# Reading a minibinder interface, one variant at a time

Our target was the ascorbate-specific PTS system EIIA component from Bacillota.

Target sequence: MSEVIEARNIKLNVDASDWRDSMVKSGQLLVDSDYITKDYIDLTIKCVEENGPYIVIIPGLALSHSRPDVSVNKTGLSLITLSKPVCFDCDNDPVDIVLTLAATDDTSHLQKLQSMAEFISDEENIEFIKNAKSAEEVAKAINEFEPEE

Starting minibinder sequence: NKELEEARRIIKEARRDIARVEAIEPQEPPFPDVGELPRISKLFFAMDQDAKKQAALRRLRKKLREAEELEKKIEEEIKKKQ

The predicted pose of the binder on its target:
Amino acid sequence: MSEVIEARNIKLNVDASDWRDSMVKSGQLLVDSDYITKDYIDLTIKCVEENGPYIVIIPGLALSHSRPDVSVNKTGLSLITLSKPVCFDCDNDPVDIVLTLAATDDTSHLQKLQSMAEFISDEENIEFIKNAKSAEEVAKAINEFEPEE
Amino acid sequence: NKELEEARRIIKEARRDIARVEAIEPQEPPFPDVGELPRISKLFFAMDQDAKKQAALRRLRKKLREAEELEKKIEEEIKKKQ
């Protein structure tokens, strides 16, 4: 099965001071693993500043992203859970899960997004992530998830 | 037969519930409609909605198939006694 997310791109119970900091900390995992440069994080924050909090797509969850850019080296995802939720000033606040998506082109991310959407659509999986003890068990659950036919 | 009536009631309810879930219209994303928003947020929102809908249908269709199998088994048992 193709990998949706690497364990090194997951961090649990992260302290973030506000929504900008939550995006920095989620994106930093992809900087540290060489998926993106810091410029990509700046682009994602600028998108929210310019367009409002369109990235808070369901209650409690933000998907930080921008368009494909030279600052993206590899297509991938990061995930953090927050020790205290943050507010983006939108109807889906407060947010306690922040994903970052980086894509090298318009199509390479589609399978990873589909797999992630299927995983988070089940409230039990959301609760699992929030109560997880290690990044490794979260990565395993996400990467091995098979929706029933 | 009380057990047969219960199986038939479950079948009727499951068929009604399946029809109700199939009829649910996709909701538009609740985020801002001005400017050029990155399309990925809208795509993920739609994917999440569809995944939830399909999961509900899978559960209901399984429930329906199990009730139909039970109904058929009971009906066969009744015919053997007649």

All the structures and binding effects here were computed, so take them as plausible predictions rather than measurements.

## E36L+A51M

We begin with E36L+A51M, two mutations in the binder's second helix. Predicted binding was reduced relative to the starting design, our baseline. The binder's Glu36 had made no steady contact, while its Ala51 had rested against the target's Glu118. With both changed, the binder could not be placed reliably, and we cannot tell which mutation was responsible.

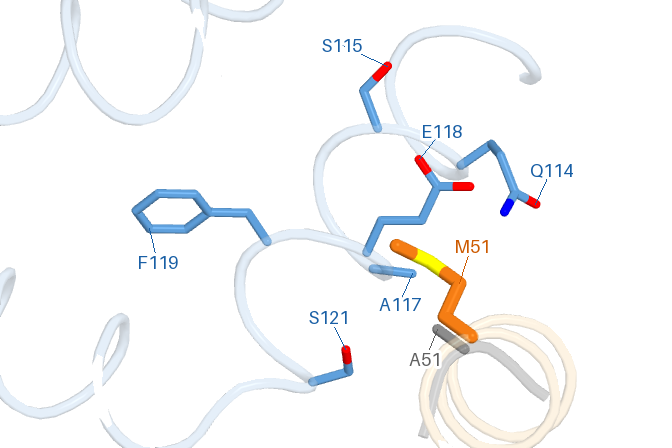
A51M laid onto the baseline pose near target Gln114, Ala117 and Glu118, with the old side chain gray, the new one orange and target residues blue. The close-ups each come from a single predicted structure, whose polar contacts are dashed; the text goes by what most predictions agree on, which may be fewer bonds.

## L37F+F44R

Next came L37F+F44R, in the same helix, and it underperformed in silico. The binder's Leu37 had only grazed target Asn51 and Tyr54, but its Phe44 had sat among target Ile57, Leu63, Leu113, Met116, Ala117 and Ile120. No dependable complex emerged. Burying a charged arginine in that hydrophobic pocket was the likely problem, although L37F may have contributed.

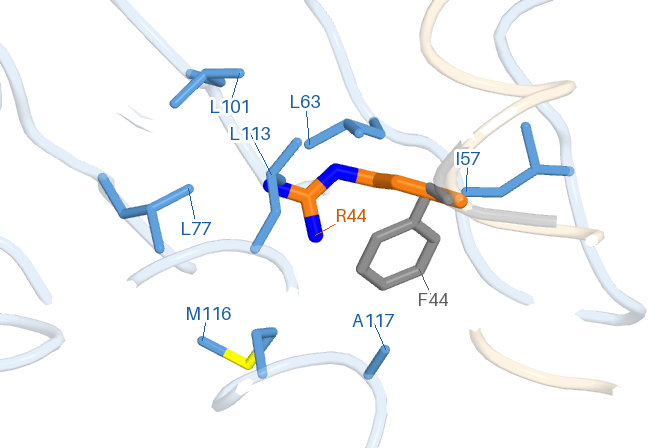
F44R laid onto the baseline pose, among target Ile57, Leu63, Leu113 and Met116.

## I40Q

With I40Q, predicted binding was essentially unchanged. The binder's Ile40, in the second helix, had lain against target His65, Leu101 and His109. Glutamine kept those neighbours and added a hydrogen bond to His109, while binder Asp48 settled against target Ser121. The new bond may only have repaid the cost of taking an amide out of water. The baseline kept isoleucine.

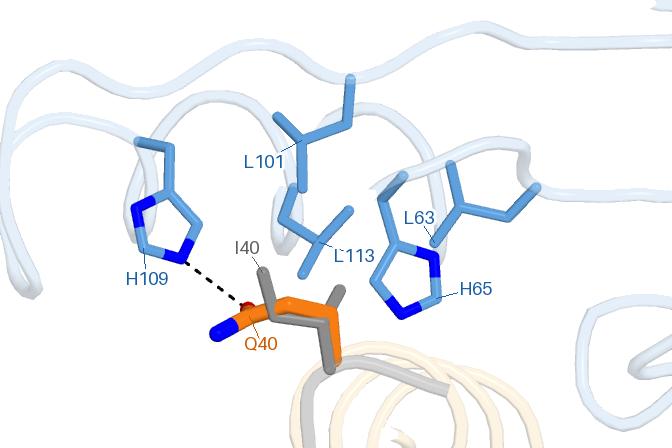
I40Q beside target His65, Leu101 and His109.

## F31Y+L37R

The pair F31Y+L37R was expected to hurt binding. Phe31, in a binder loop, had leaned on target Tyr54 and Ile57, and binder Leu37 had lightly brushed that same tyrosine. The variant added a hydroxyl at one position and a charge at the other, and its placement became uncertain. Perhaps this patch disfavored the added polarity, but the two effects could not be separated.

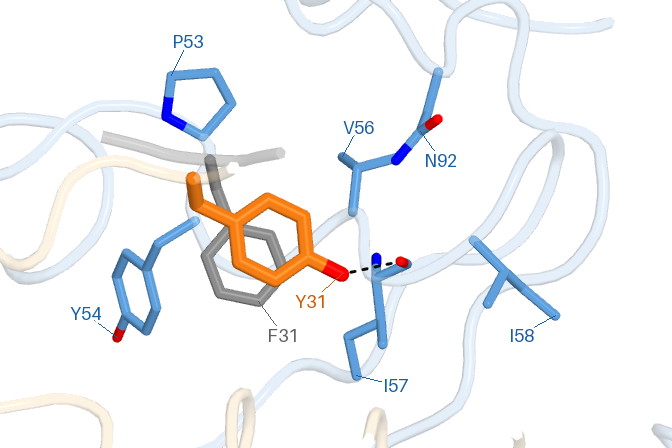
F31Y near target Pro53, Tyr54 and Ile57.

## E36Y

On its own, E36Y reduced predicted binding. Remember that the binder's Glu36 had no steady partner on the target. Even so, exchanging its carboxylate for a bulky aromatic ring left no trustworthy bound arrangement. The contacts did not explain this result.

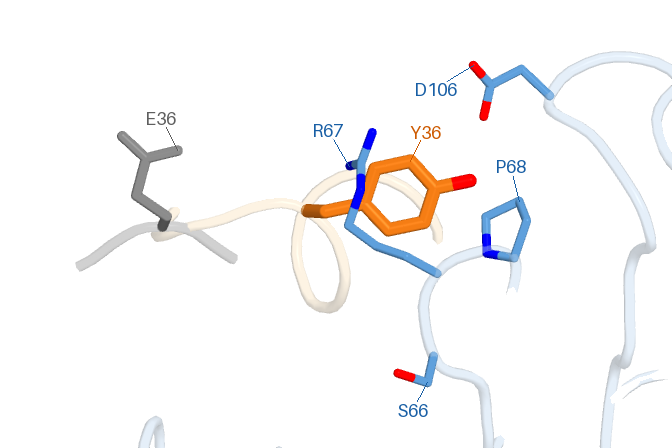
E36Y laid onto the baseline pose, near target Ser66, Arg67 and Asp106.

## P30N+D48L

Now consider P30N+D48L, which outperformed the baseline in silico by a wide margin. In the binder's loop, Pro30 had hardly reached target Asn92, whereas Asn30 hydrogen-bonded to it. In the second helix, Asp48 had skimmed target Ile58, Ala117, Ile120 and Ser121, whereas Leu48 nestled against Ile58, Ala117 and Ile120.

The neighbours adjusted too. Binder Phe44 traded target Ile120 for Leu99, and binder Phe45 gained target Ile58. Binder Arg39 lost its salt bridge to target Asp106, and binder Lys52 left target Ser121. Replacing a carboxylate with leucine beside nonpolar residues was a plausible source of the gain, but neither mutation was tested alone. Both were carried forward as the new baseline.

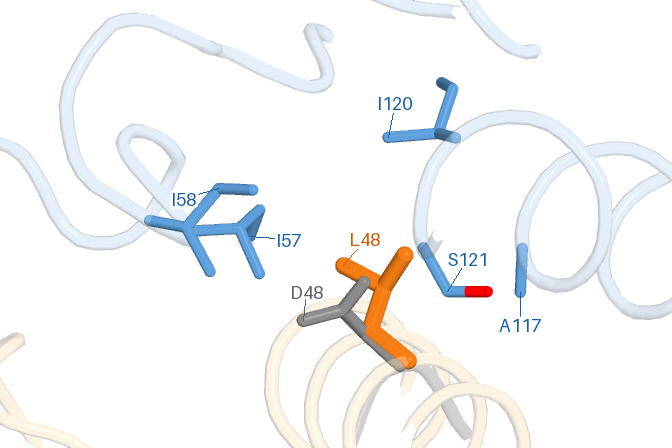
D48L among target Ile58, Ala117, Ile120 and Ser121.

## F31L+L37Y

F31L+L37Y left predicted binding about where it was. In the binder's loop, Leu31 held on to target Tyr54 but lost Ile57. Binder Leu37 had by now been resting on target Asn51 and Tyr54; tyrosine instead met Cys47, Tyr54 and Arg67, and its backbone hydrogen-bonded to target His65. Binder Asn30 lost its hydrogen bond, and binder Pro38 left target Tyr54. Gains and losses may have cancelled, and neither mutation was kept.

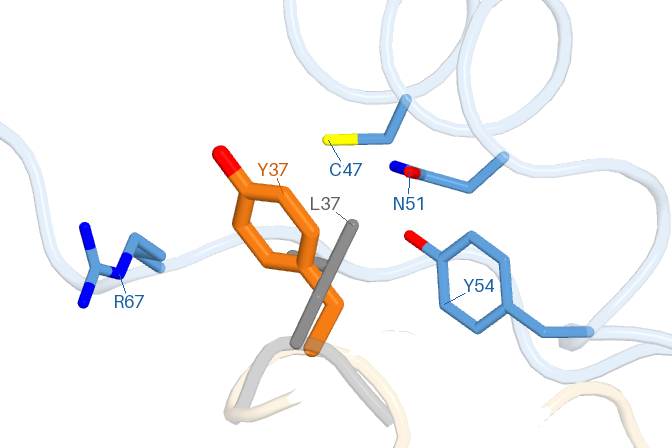
L37Y beside target Cys47, Asn51, Tyr54 and Arg67.

## L43D+F44E

Predicted binding fell sharply with L43D+F44E. The binder's Leu43 had made only glancing contact with target Leu110, while its Phe44 had filled the hydrophobic pocket. With adjacent acids on the helix, no reliable complex was obtained. The cost of burying a charge at position 44 would fit both this result and the earlier arginine variant, though each included another mutation.

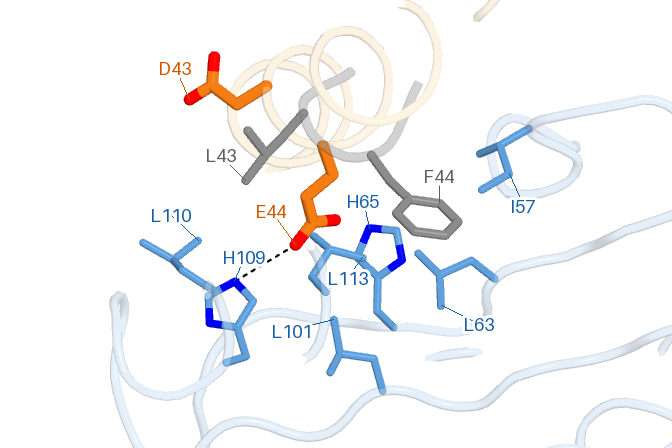
L43D+F44E near target Ile57, Leu63, Leu110 and Leu113.

## F31L+A51Y

The variant F31L+A51Y underperformed in silico. Binder Leu31 again lacked the contact with target Ile57, and binder Asn30 lost its bond to target Asn92. Along the helix, binder Tyr51 reached target Gln114 and Ala117 as well as Glu118, alanine's partner. Notice that a broader footprint did not mean a better design. Since F31L had also appeared in a neutral pair, tyrosine was a suspect, but L37Y could have masked a cost there.

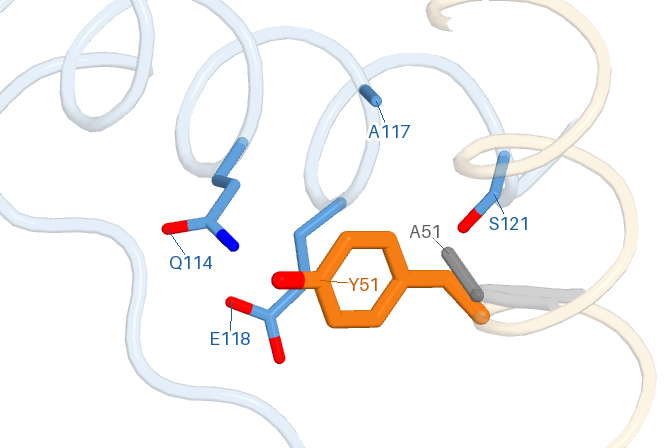
A51Y beside target Gln114, Ala117 and Glu118.

## F31V+I40V

Shrinking two side chains with F31V+I40V was expected to hurt. Binder Val31 retained target Tyr54 but not Ile57, and binder Val40 retained target His65 but not Leu101. Binder Asn30 switched its hydrogen bond from target Asn92 to Asp91. Valine may have been too short at either site; at position 40, that would agree with the tolerance for the longer glutamine.

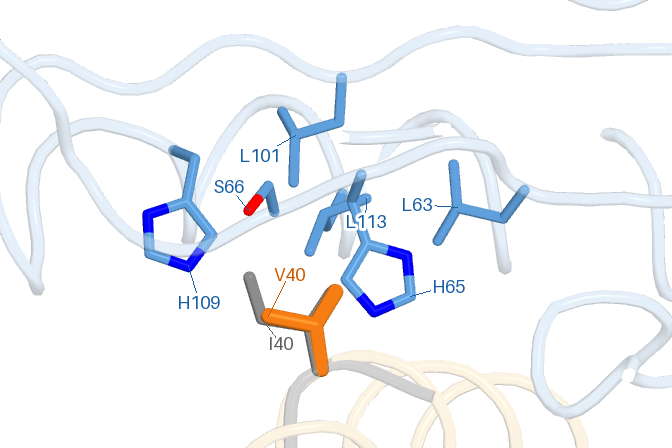
I40V near target His65, Leu101 and His109.

## M47T+L48V

With M47T+L48V, predicted binding was greatly reduced. Binder Met47 had lain along target Leu113 and Gln114, while threonine touched Gln114 and Ala117. Binder Val48 kept target Ala117 and Ile120 and picked up Ser121, but lost Ile58, as did binder Phe45. Both new residues were shorter and branched near the backbone, which helices tend to disfavor. Lost reach or a less stable helix could have explained the drop.

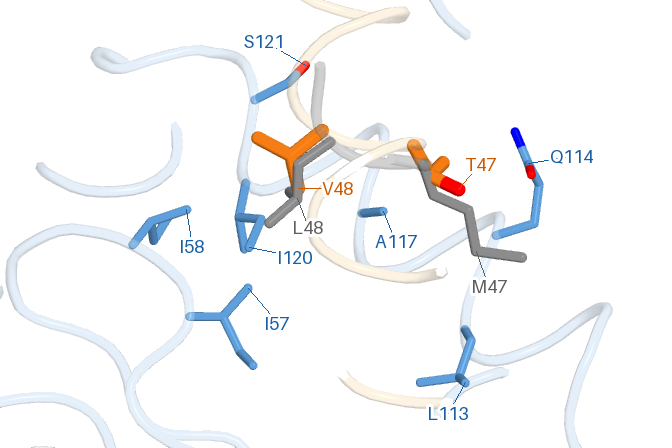
M47T+L48V facing target Ile58, Leu113, Gln114, Ala117 and Ile120.

## F45G

Removing a side chain with F45G reduced predicted binding. The binder's Phe45 had covered Ile57 and Ile58 in a target loop, and glycine scarcely reached Ile57. New contacts elsewhere, including binder Phe44 with target Ile120, did not make up the difference. Glycine probably cost both hydrophobic cover and helix rigidity.

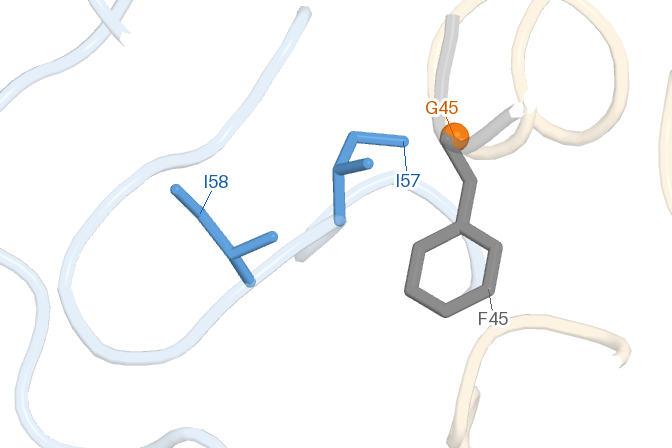
F45G beside target Ile57 and Ile58.

## E36D+F44V

In silico, E36D+F44V underperformed the baseline. Neither acid at binder position 36 had a steady target partner. Binder Val44 still touched target Ile57, Leu63 and Leu113, but fell short of Leu99, Met116 and Ala117, and binder Phe45 came away from target Ile57 and Ile58. An underfilled pocket was the natural reading, although E36Y had warned us against dismissing position 36.

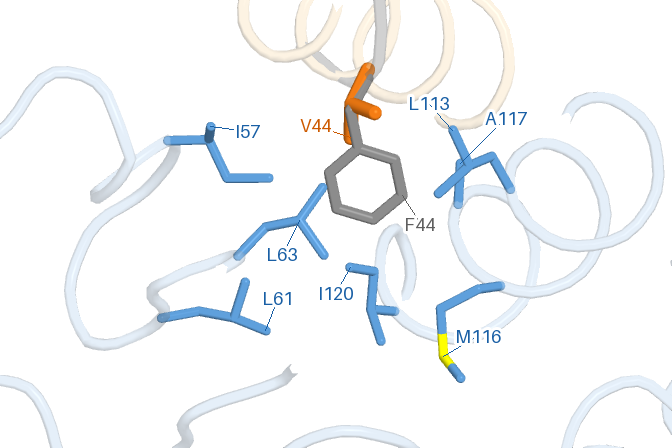
F44V among target Ile57, Leu63, Leu113 and Met116.

## F44I

The single mutation F44I was expected to hurt a great deal. Binder Ile44 kept target Ile57, Leu63 and Leu113 and added His65, but gave up Leu99, Met116 and Ala117. Binder Ser41 also lost its hydrogen bond to the backbone of target Tyr54, and binder Phe31 left target Ile57, though binder Arg39 regained its salt bridge.

Here position 44 was isolated, and hydrophobicity alone was not enough. The pocket appeared to need the reach and flat shape of the phenyl ring.

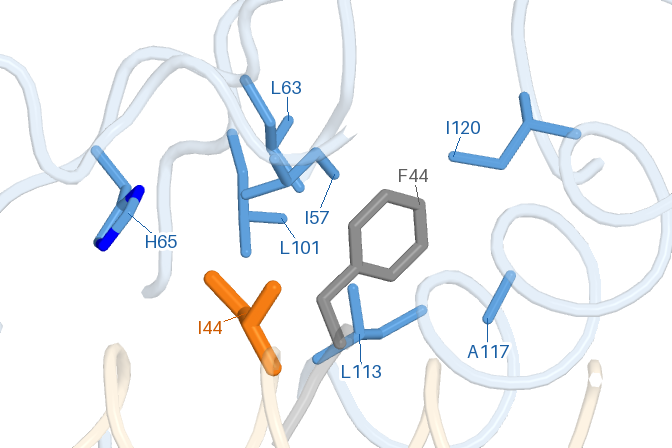
F44I among target Ile57, Leu63, His65 and Leu113.

## F44P

At the same position, F44P strongly reduced predicted binding. The binder lost the ring that had occupied the pocket around target Leu63 and Leu113, and it could no longer be positioned with confidence. Proline also lacks the backbone amide hydrogen that a helix uses, so it may have distorted the helix as well as emptying the pocket.

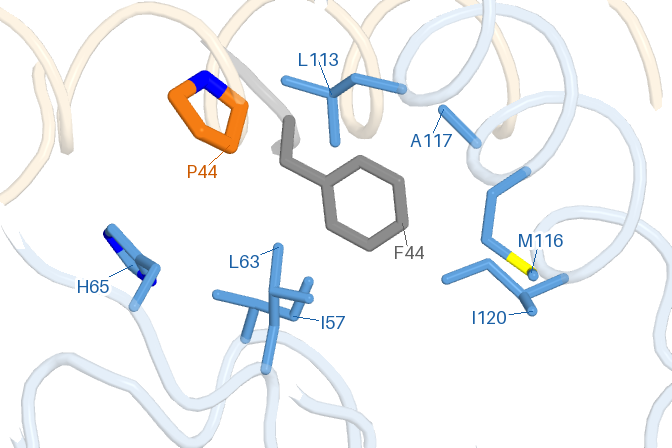
F44P near target Ile57, Leu63, Leu113 and Ala117.

## P38S

Earlier in that helix came P38S, and predicted binding improved. Binder Ser38 rested on target Tyr54, just as proline had. The differences lay nearby: binder Val34 gained contact with that tyrosine, and the backbone of binder Leu37 hydrogen-bonded to target His65, while binder Asn30 lost its bond to target Asn92. Releasing proline's constraint may have let this stretch settle more closely. P38S joined P30N+D48L in the baseline.

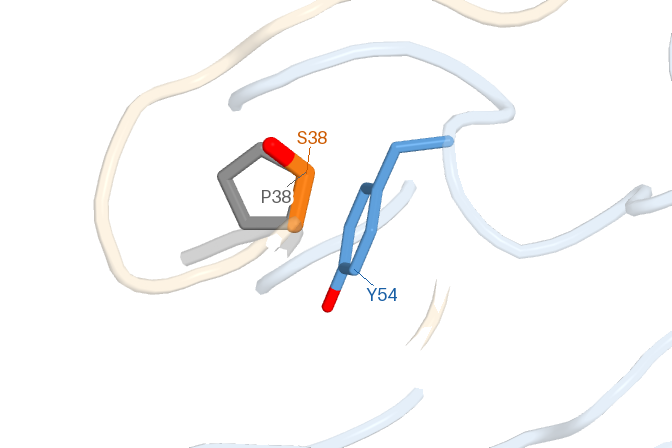
P38S beside target Tyr54.

## S38N+L48P

Against that baseline, S38N+L48P underperformed badly in silico. Binder Asn38 preserved the contact with target Tyr54. Binder Pro48, however, touched target Ala117 and Ser121 and lost leucine's hold on Ile58 and Ile120. In the binder's loop, Phe31 and Pro32 also slipped off target Tyr54. A proline within the helix seemed the likelier cause, though asparagine was not tested separately.

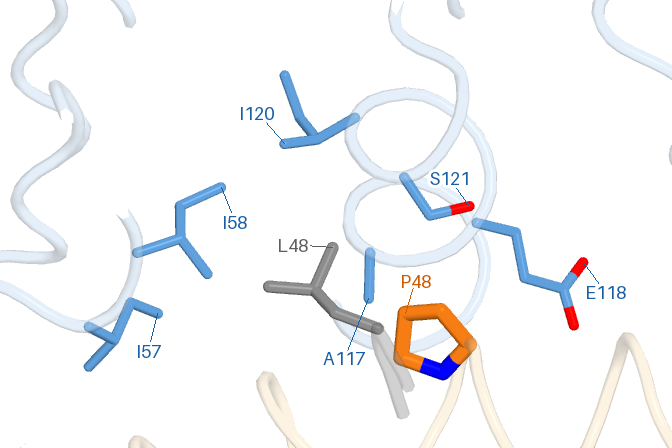
L48P near target Ile58, Ala117, Ile120 and Ser121.

## F45L

Predicted binding held steady with F45L. Binder Leu45 stayed on target Ile57 but no longer reached Ile58. Meanwhile, binder Asn30 recovered its bond to target Asn92, and binder Leu37 met target Arg67. Set beside the glycine variant, this suggested that position 45 needed some hydrophobic bulk, but not necessarily a ring. Phenylalanine stayed in the baseline.

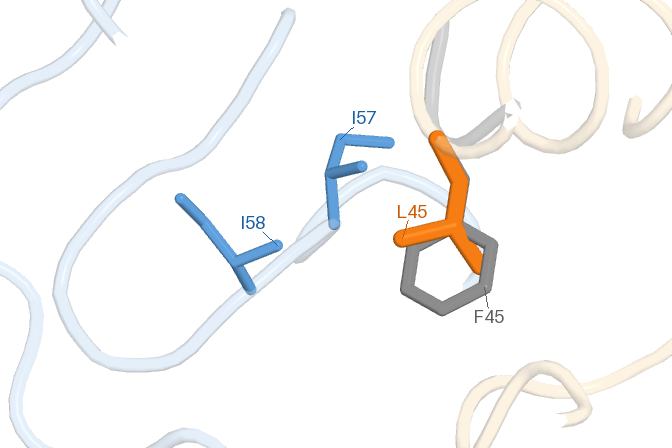
F45L beside target Ile57 and Ile58.

## R58H

R58H, farther along the second helix, was expected neither to help nor to hurt. The binder's Arg58 had lain against Glu148 and Glu149 in the target's tail, hydrogen-bonding to the backbone of Glu148. Histidine kept both neighbours and bonded to the backbone of Glu149 instead. Since histidine is mostly neutral, a full positive charge appeared unnecessary here. The mutation was not kept.

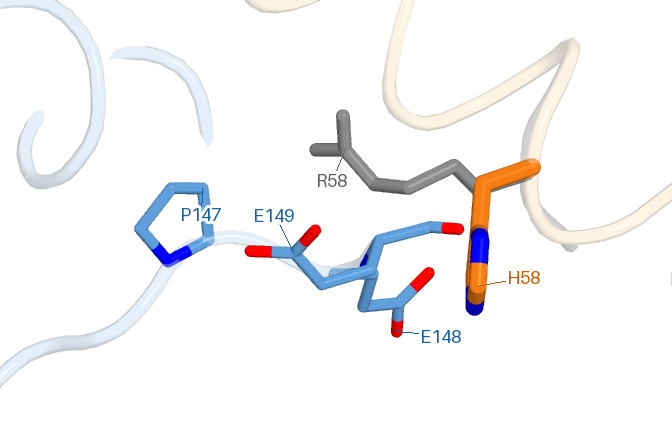
R58H beside target Pro147, Glu148 and Glu149.

## P30N+P38S+D48L and what the predictions favored

The best design overall carried P30N+P38S+D48L. It far outperformed the starting design in silico, and its interface was predicted with confidence.

Final sequence: NKELEEARRIIKEARRDIARVEAIEPQEPNFPDVGELSRISKLFFAMLQDAKKQAALRRLRKKLREAEELEKKIEEEIKKKQ

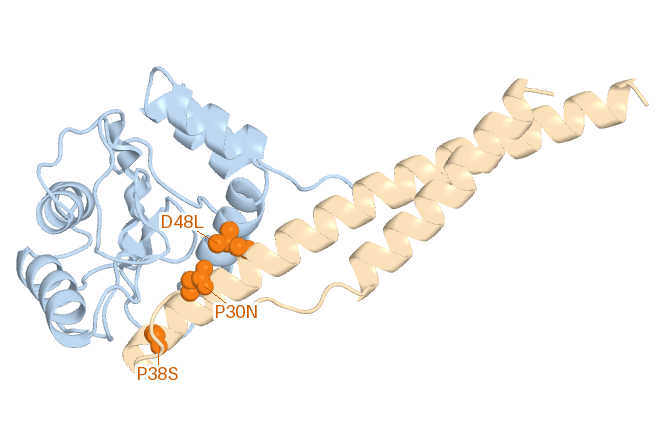
The whole final complex, with the target pale blue, the binder pale orange and the side chains of P30N+P38S+D48L as orange spheres.

So what did this target want from a binder? Above all, the predictions favored a hydrophobic helix face, with phenylalanine at binder position 44 filling the pocket of target Ile57, Leu63, Leu99, Leu113, Met116 and Ala117. Beside it, they favored phenylalanine or leucine at 45, over target Ile57. Leucine at 48, reaching target Ile58 and Ile120, and methionine at 47, along target Leu113 and Gln114, also looked preferable, though that evidence came from paired mutations.

A second cluster gathered around target Tyr54. The binder's Phe31, Pro32, Val34, Leu37 and Ser38 surrounded it, and binder Ser41 bonded to its backbone. Serine was favored over proline at 38. Elsewhere there was some freedom: binder position 40 accepted isoleucine or glutamine, and 58 accepted arginine or histidine. The hydrogen bond from binder Asn30 seemed dispensable, since the best design lacked it.

The predictions argued against every replacement tried at binder position 44, against glycine at 45 and against tyrosine at 36. With less certainty, they also disfavored valine or proline at 48, valines at 31 and 40, and bulky replacements for the binder's Ala51.